# Editing a minibinder against a bacterial C_GCAxxG_C_C family protein

Target sequence: MGKADSAVSLFKKGLNCAQSLLLVYGTELGMDNETALRIATAFGSGMGKMGETCGAVTGAFMIIGLRHGTAHSKDRRSKSRTYELVERFVEKFKARNNTIVCRELVGADMGTPGVGRIIMQKCPKYVHDSAELIEEILEIQAGETVSGQEQLHVPVKGHK

Starting binder, 88 residues: MPKYYDDDHEPSEILEALRALLAEFGNLDGEFLREILREFVALSRRQGVSPEEIRRQLEDFYEEEREDLPDAEELRRAIEEVLRENGQ

Co-folded model of the target and the binder:
């Protein structure tokens, strides 16, 4: 099972979109399971059930931050690279899904009767799309095999 | 044909997911409840879970959830209907 499918499976088990992505991708970047689940709780149903930014999108932002972010306020290069990757993620997510706003992706406010059904019908796709874009943007390749004459490539993109 | 879950899931995970949906959104419509519960029953049967154990798990689920729902009647009716469909 690929990591994108694993994230969808976690969502279907009751985790929110952000929790599902952080548990699969954030823990591989050093975040412990409990921390991933607790932090990502706040981003469910478009950030605290407000229907705002989709948890599949904010989960990706946190994962991008884990890989490329900085703990040093003066590190302009890392901040610039992180922002660039966030913008690229949003651009690609919108190309697939038109918006990053939960209530627009779902087509209903979070208080609308029956919204839970719509979420279970539509949001697995958004989790899967986010997972694929995370892998593309972070240059993670599923099923990579290193031959005796090839090395695993982790390209480091310069800032713009 | 399953709408939400497949053989990669365990029956208990379906009930956990339903619990999460109820906690997040309150009551769900009765047809949606039945759809999820039918998938729970079907997967349980494929794994050899007895009808008696299926009933016990659904009754326990109802008792755990009824106190937190504004109107638990929809869940109770959905469980009763799904059990009846399973020959119980």
């Amino acid at each position: 099972m690929g990591k994108a499918d694993s994230a969808v499976s976690l969502f279907k088990k009751g985790l929110n979109c952000a929790q599902s992505l952080l548990l699969v991708y954030g823990t591989e970047l050093g975040m412990d399971n409990e921390t991933a689940l607790r932090i990502a709780t706040a981003f469910g149903s478009g950030m605290g059930k407000m229907g705002e930014t989709c948890g599949a999108v904010t989960g990706a932002f946190m994962i991008i931050g884990l890989r490329h972010g900085t703990a040093h306020s003066k590190d302009r290069r890392s901040k610039s690279r992180t922002y660039e990757l966030v913008e690229r993620f949003v651009e690609k997510f919108k190309a697939r899904n038109n918006t990053i706003v939960c209530r627009e992706l779902v087509g209903a406010d979070m208080g609308t009767p029956g919204v839970g059904r719509i979420i279970m019908q539509k949001c697995p796709k958004y989790v899967h799309d986010s997972a694929e874009l995370i892998e593309e943007i972070l240059e993670i390749q599923a099923g990579e095999t290193v031959s005796g004459q090839e090395q695993l490539h982790v390209p480091v993109k310069g800032h713009k | 044909m399953p709408k939400y879950y497949d053989d990669d899931h365990e029956p208990s995970e379906i009930l956990e997911a339903l619990r999460a949906l109820l906690a997040e959104f309150g009551n769900l419509d009765g047809e949606f409840l039945r759809e999820i519960l039918r998938e729970f029953v079907a997967l349980s049967r494929r794994q050899g879970v007895s009808p008696e154990e299926i009933r016990r798990q659904l009754e326990d689920f109802y008792e755990e959830e009824r106190e937190d729902l504004p109107d638990a009647e929809e869940l109770r009716r959905a469980i009763e209907e799904v059990l009846r469909e399973n020959g119980q």

The site on the target includes a lysine-rich patch (S9, K12, K13, G14), the loop residues S45 and K49, and a helical stretch from V115 to Q121. The binder faces it with its N-terminal loop, helix 1, a connecting loop and helix 2.

Every structure and every statement about binding here comes from computation, with nothing measured. Each mutant is built from and compared with the reference, the best design so far, which is initially the starting binder. Edits always refer to the binder.

## H9Y

What does tyrosine do in place of this N-terminal loop histidine?

Prediction: Affinity increases, and H9Y becomes the reference. H9 hydrogen-bonds to target S9 and lies against K13. Y9 gives up that bond but rests on both K12 and K13. A broad aromatic ring suits the long hydrocarbon stems of lysines, which probably outweighs the lost bond.

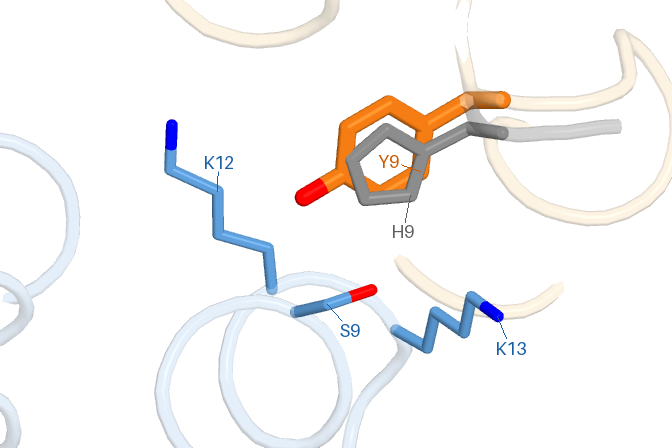
H9Y beside target S9, K12 and K13, with the old side chain gray, the new one orange and target residues blue. Dashes in these pictures mark polar contacts in a single prediction; the description keeps to bonds found in a majority of the models.

## P2E

How does glutamate compare with proline near the N-terminus?

Prediction: Affinity is essentially unchanged, and the edit is set aside. P2 has no lasting contact with the target, and E2 only grazes target Q121. This position seems too peripheral for the swap to matter.

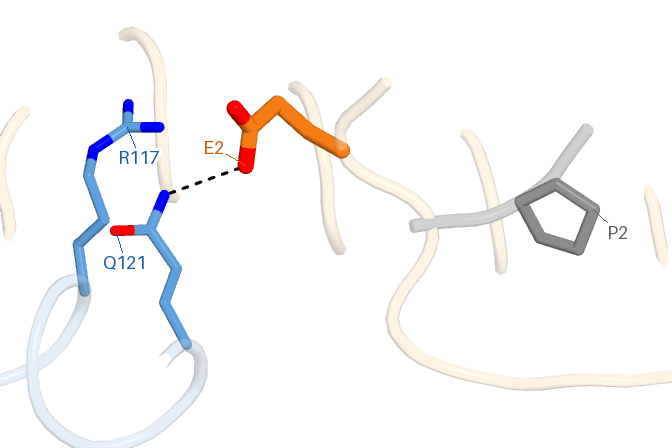
P2E near target R117 and Q121, with the old binder laid onto the new pose.

## E24Y

What follows when this helix 1 glutamate becomes tyrosine?

Prediction: The mutant scores far below the reference. E24 hydrogen-bonds to target S45 and also makes a backbone hydrogen bond with K49. With Y24, no reliable complex emerges. A bulky ring is probably a poor substitute for a carboxylate at this polar spot.

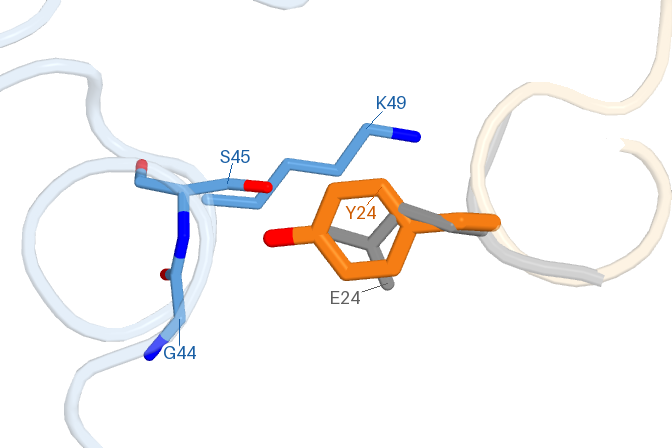
E24Y laid onto the reference pose, with target G44, S45 and K49.

## Y9D+E16Y+E24W+F32N

How does the binder fare with these edits across the N-terminal loop and both helices?

Prediction: Affinity decreases sharply, and the binding pose is uncertain. Y9D removes the ring from target K12 and K13, while E16Y adds one where the binder only brushes K13. E24W replaces the partner of S45, and F32N removes the ring covering G116, R117 and M120. The loss cannot be assigned to any one edit.

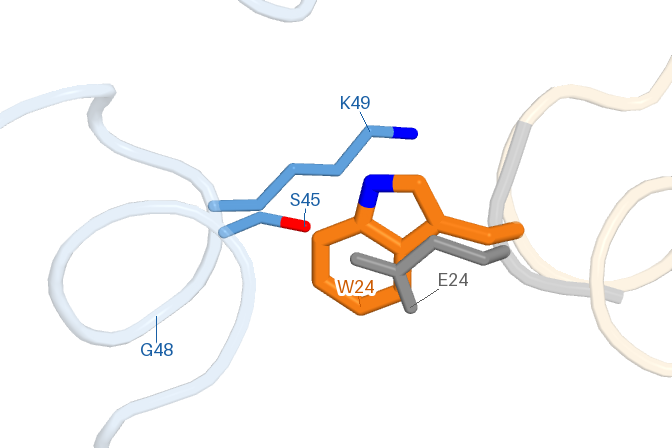
E24W laid onto the reference pose, with target S45, G48 and K49.

## F32Y

What difference does a hydroxyl make on this helix 2 ring?

Prediction: A large one, as the mutant falls far below the reference. F32 lies across target G116, R117 and M120, whereas Y32 keeps only R117. Binder Y4 also loses its hold on M120. The likely explanation is a snug, largely nonpolar seat with no place for a hydroxyl.

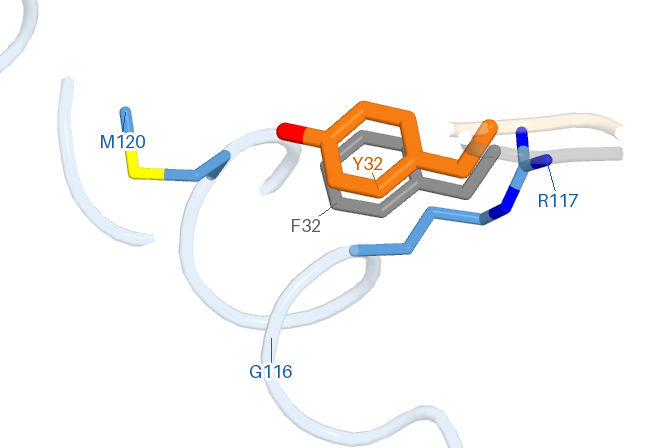
F32Y with target G116, R117 and M120.

## E31Y

What is the effect of tyrosine one position earlier in helix 2?

Prediction: Affinity decreases. E31 is only at the fringe of target R117, and Y31 finds no stable contact. The salt bridge from binder D29 to R117 also disappears. E31 may therefore help indirectly, by keeping the arginine's surroundings negative.

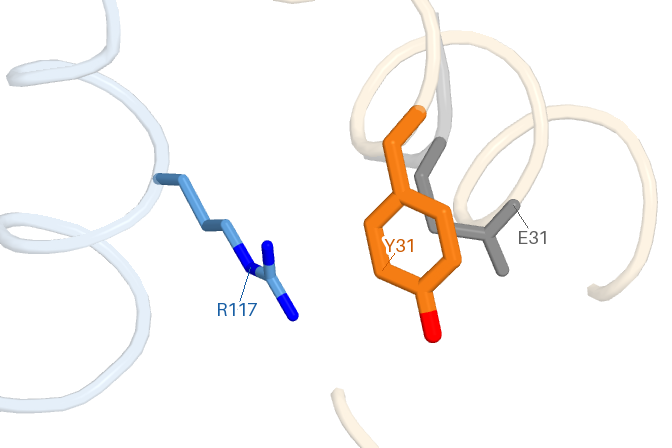
E31Y near target R117.

## E35R

What happens when the charge at this helix 2 position is reversed?

Prediction: The mutant scores below the reference. E35 forms a salt bridge with target R117, while R35 makes no persistent contact. Binder F32 slips off target G116, and a new hydrogen bond from binder Y9 to target S9 does not compensate. Replacing an attraction to R117 with a like charge is the probable cost.

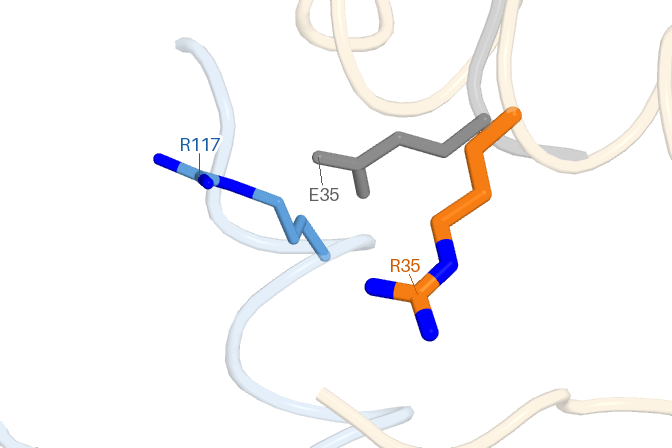
E35R near target R117.

## L21Q

How does glutamine compare with leucine in helix 1?

Prediction: Affinity decreases. L21 sits against target M120, but Q21 only skims M120 and G116. Methionine offers a greasy surface, which a polar amide presumably matches less well than leucine does.

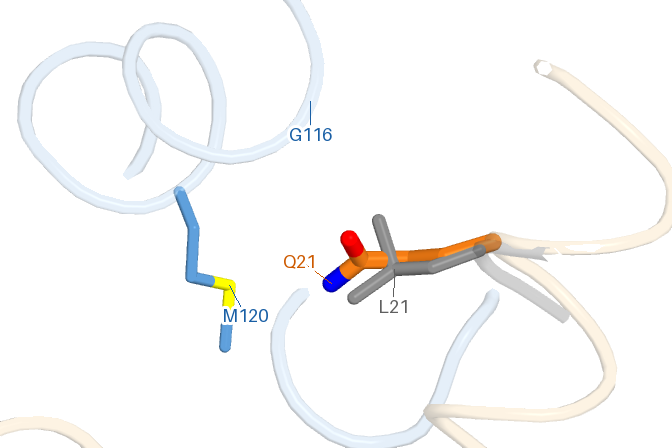
L21Q with target G116 and M120.

## A17W

What comes of exchanging this helix 1 alanine for tryptophan?

Prediction: Affinity drops steeply. A17 touches target K13 with just a methyl group, and the W17 mutant cannot be placed on the target with confidence. The helix probably passes too close here to accommodate an indole ring.

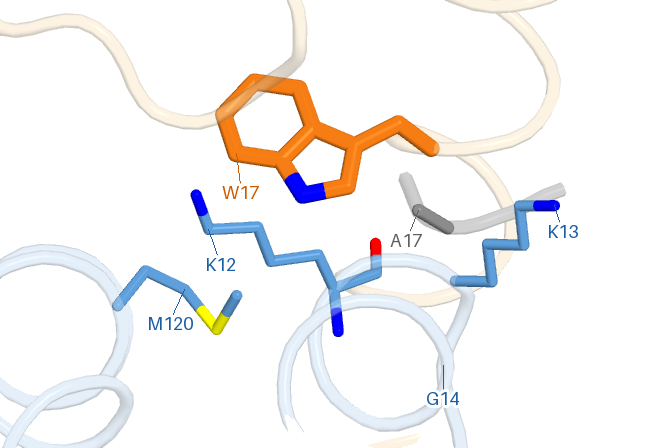
A17W with target K12, K13, G14 and M120.

## P2E+E16G+A17G+E35D

How do two glycines in helix 1 fare alongside acidic edits in the N-terminal loop and helix 2?

Prediction: Affinity increases, and this mutant becomes the reference with all four edits carried forward. Where A17 leans on target K13, G17 forms a backbone-to-backbone hydrogen bond with it. G16, like E16, only brushes K13. E2 now grazes target R117, and D35 trades the salt bridge of E35 for a glancing contact with that arginine. Elsewhere, binder Y5 gains packing on target M120, and binder Y9 on target S9.

Glycine usually destabilizes a helix, but here it may let the backbones approach more closely, though no mutant isolates that effect. The salt bridge at position 35 is dispensable in this combination, suggesting that E35R suffers partly from its positive charge.

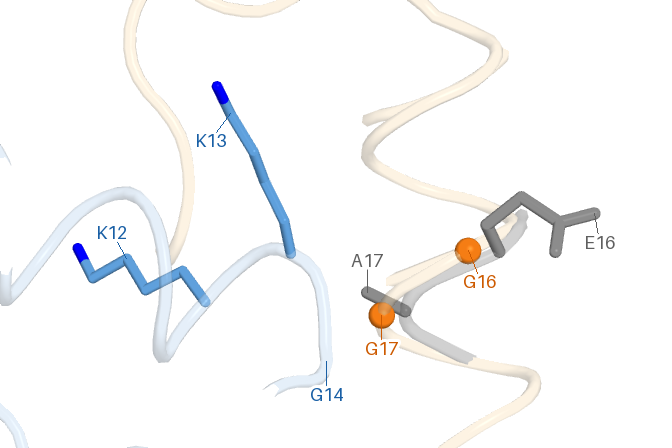
A17G and E16G with target K12, K13 and G14.

## Y4Q+Y5L+D8E+D29E

What results from replacing two loop tyrosines and lengthening two loop aspartates?

Prediction: The mutant lands far below the reference, without a dependable pose. Y4 and Y5 both hydrogen-bond to target K12 and press on M120, with Y4 also reaching Q121. D8 merely grazes target M1, while D29 pairs with R117. Losing the rings is a plausible cause, but D29E could also upset the salt bridge geometry.

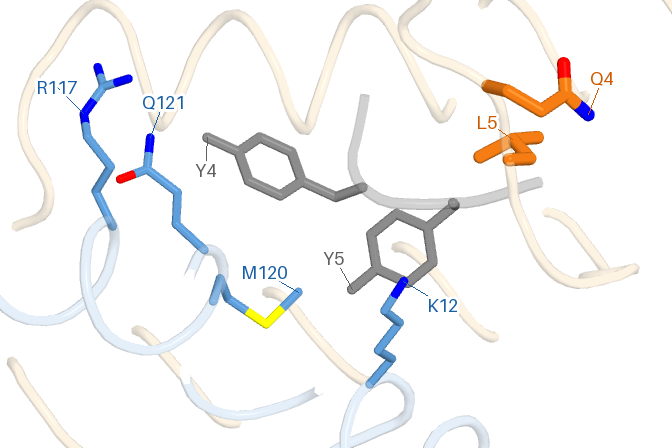
Y4Q and Y5L laid onto the reference pose, with target K12, R117, M120 and Q121.

## E24Q+D29M+E31Q+F32Y

What happens when three acids become neutral and F32 becomes tyrosine?

Prediction: Affinity decreases greatly, and no clear binding mode is found. The edits remove negative charge beside target S45 and K49 and around R117, including the D29 salt bridge. Since F32Y alone causes a large drop in the earlier reference, the cost of neutralizing the acids remains unknown.

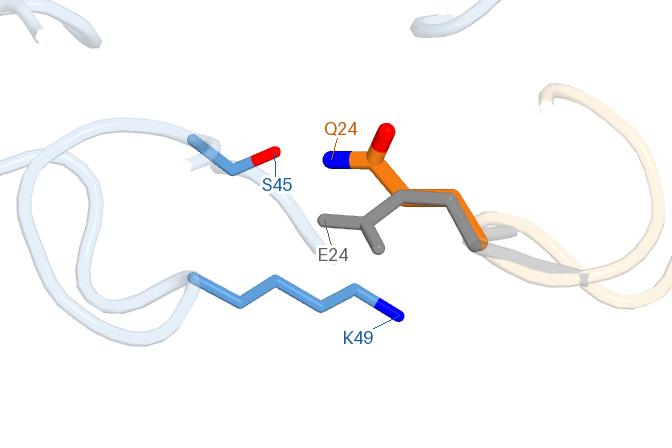
E24Q laid onto the reference pose, with target S45 and K49.

## Y9F+E24N+D29E+F32Q

How does the design respond to these mostly conservative swaps, together with glutamine at 32?

Prediction: It scores far below the reference, and its placement is unresolved. F9 retains a ring at the position facing target K12 and K13. N24 is shorter and neutral where E24 bonds to S45, E29 lengthens the partner of R117, and Q32 puts an amide where F32 meets M120. Positions 24 and 32 are suspects given their single mutants, but the effects cannot be separated.

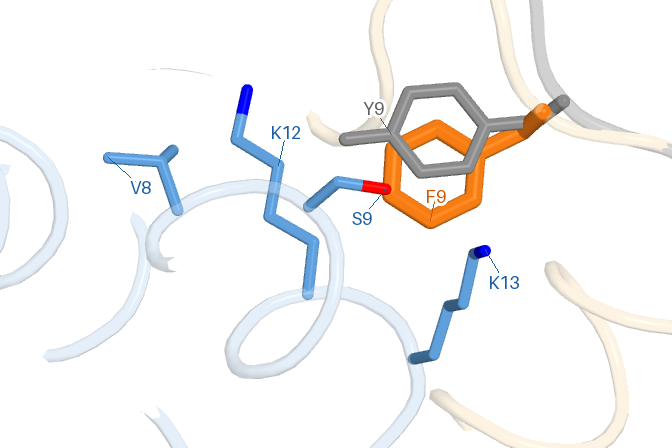
Y9F laid onto the reference pose, with target V8, S9, K12 and K13.

## Y9F+F25I+L28N+F32Y

What do edits at the end of helix 1 and in the connecting loop do alongside Y9F and F32Y?

Prediction: Affinity falls a long way. F9 keeps the packing of Y9 on target S9, K12 and K13. F25 spans target K49, V115, G116 and I119, but the smaller I25 reaches only V115 and I119. L28 just skims G116, whereas N28 rests on P113 and hydrogen-bonds to the G114 backbone. Binder L21 gains contact with G116, and D35 forms a salt bridge with R117.

However, binder Y5, L21 and Y32 all lack the packing on target M120 seen in the reference. The new contacts apparently cannot offset the thinner hydrophobic coverage.

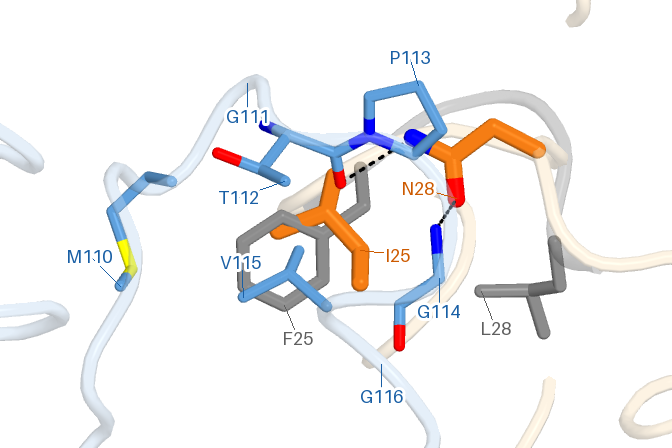
F25I and L28N with target M110, G111, T112, P113, G114, V115 and G116.

## Y9N+E13L+F25Y+F32M

What follows from changing three aromatic residues and a helix 1 glutamate?

Prediction: The mutant scores far below the reference and yields no trustworthy pose. Y9N removes the ring from the target's lysines, and E13L eliminates a salt bridge with K13. F25Y adds a hydroxyl to the ring facing V115 and I119, while F32M substitutes a flexible chain beside M120. Any of these could contribute.

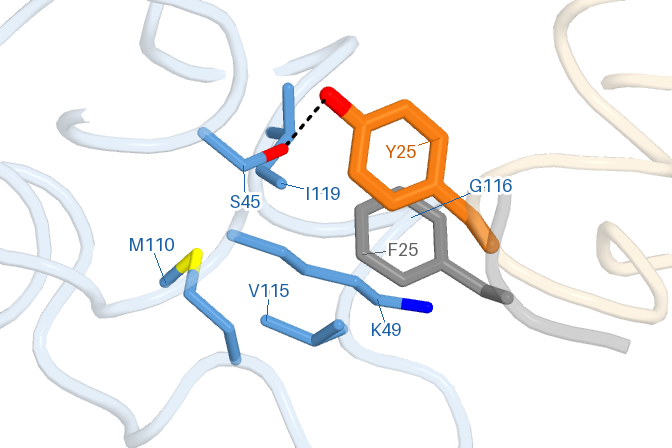
F25Y with target S45, K49, M110, V115, G116 and I119.

## E13L+A20D+E31K+F32P

How do two edits in each helix affect the design?

Prediction: Affinity decreases heavily, with the pose left in doubt. E13L again removes the acid paired with target K13, and A20D places a charge where alanine sits against G14. E31K brings positive charge near R117. F32P removes the ring on M120 and may distort helix 2. The individual costs are unknown.

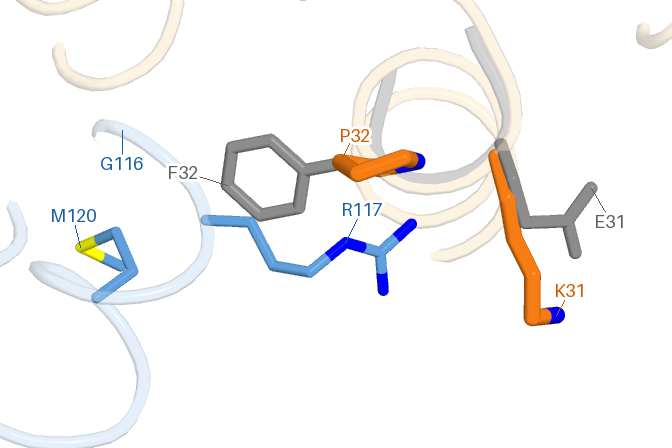
F32P and E31K laid onto the reference pose, with target G116, R117 and M120.

## The resulting design

The best design overall is P2E+H9Y+E16G+A17G+E35D. Its predicted affinity is far above that of the starting binder, and its interface is modelled with confidence.

Final sequence: MEKYYDDDYEPSEILGGLRALLAEFGNLDGEFLRDILREFVALSRRQGVSPEEIRRQLEDFYEEEREDLPDAEELRRAIEEVLRENGQ

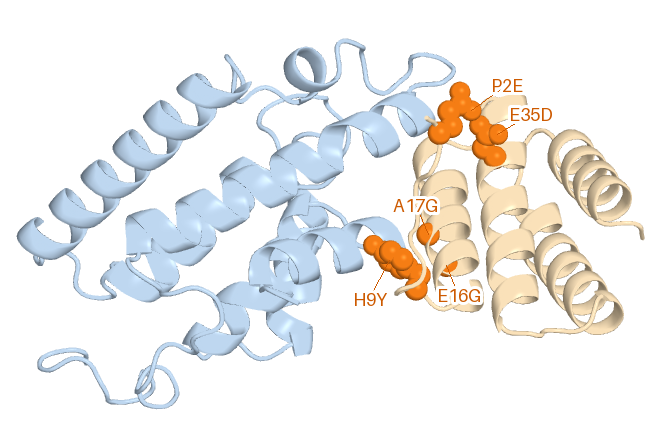
The final complex, with the target pale blue, the binder pale orange and side chains that differ from the start shown as orange spheres.

## What this target wants from a binder

The predictions favor hydrophobic coverage of the target's V115 to M120 stretch, supplied by binder L21, F25 and F32, with Y4 and Y5 also reaching M120. Single edits support leucine at 21 and phenylalanine at 32, while the evidence for 4, 5 and 25 comes from contacts and combined edits.

Around target K12, K13 and G14, they favor tyrosine at binder position 9, glutamate at 13, and small residues at 17 and 20. The best design keeps E24 for target S45 and K49, and acids at 29, 31 and 35 around R117, where D29 makes the salt bridge.

The predictions argue against bulky rings at 17 and 24, added polarity at 21 and 32, tyrosine at 31, and positive charge facing R117.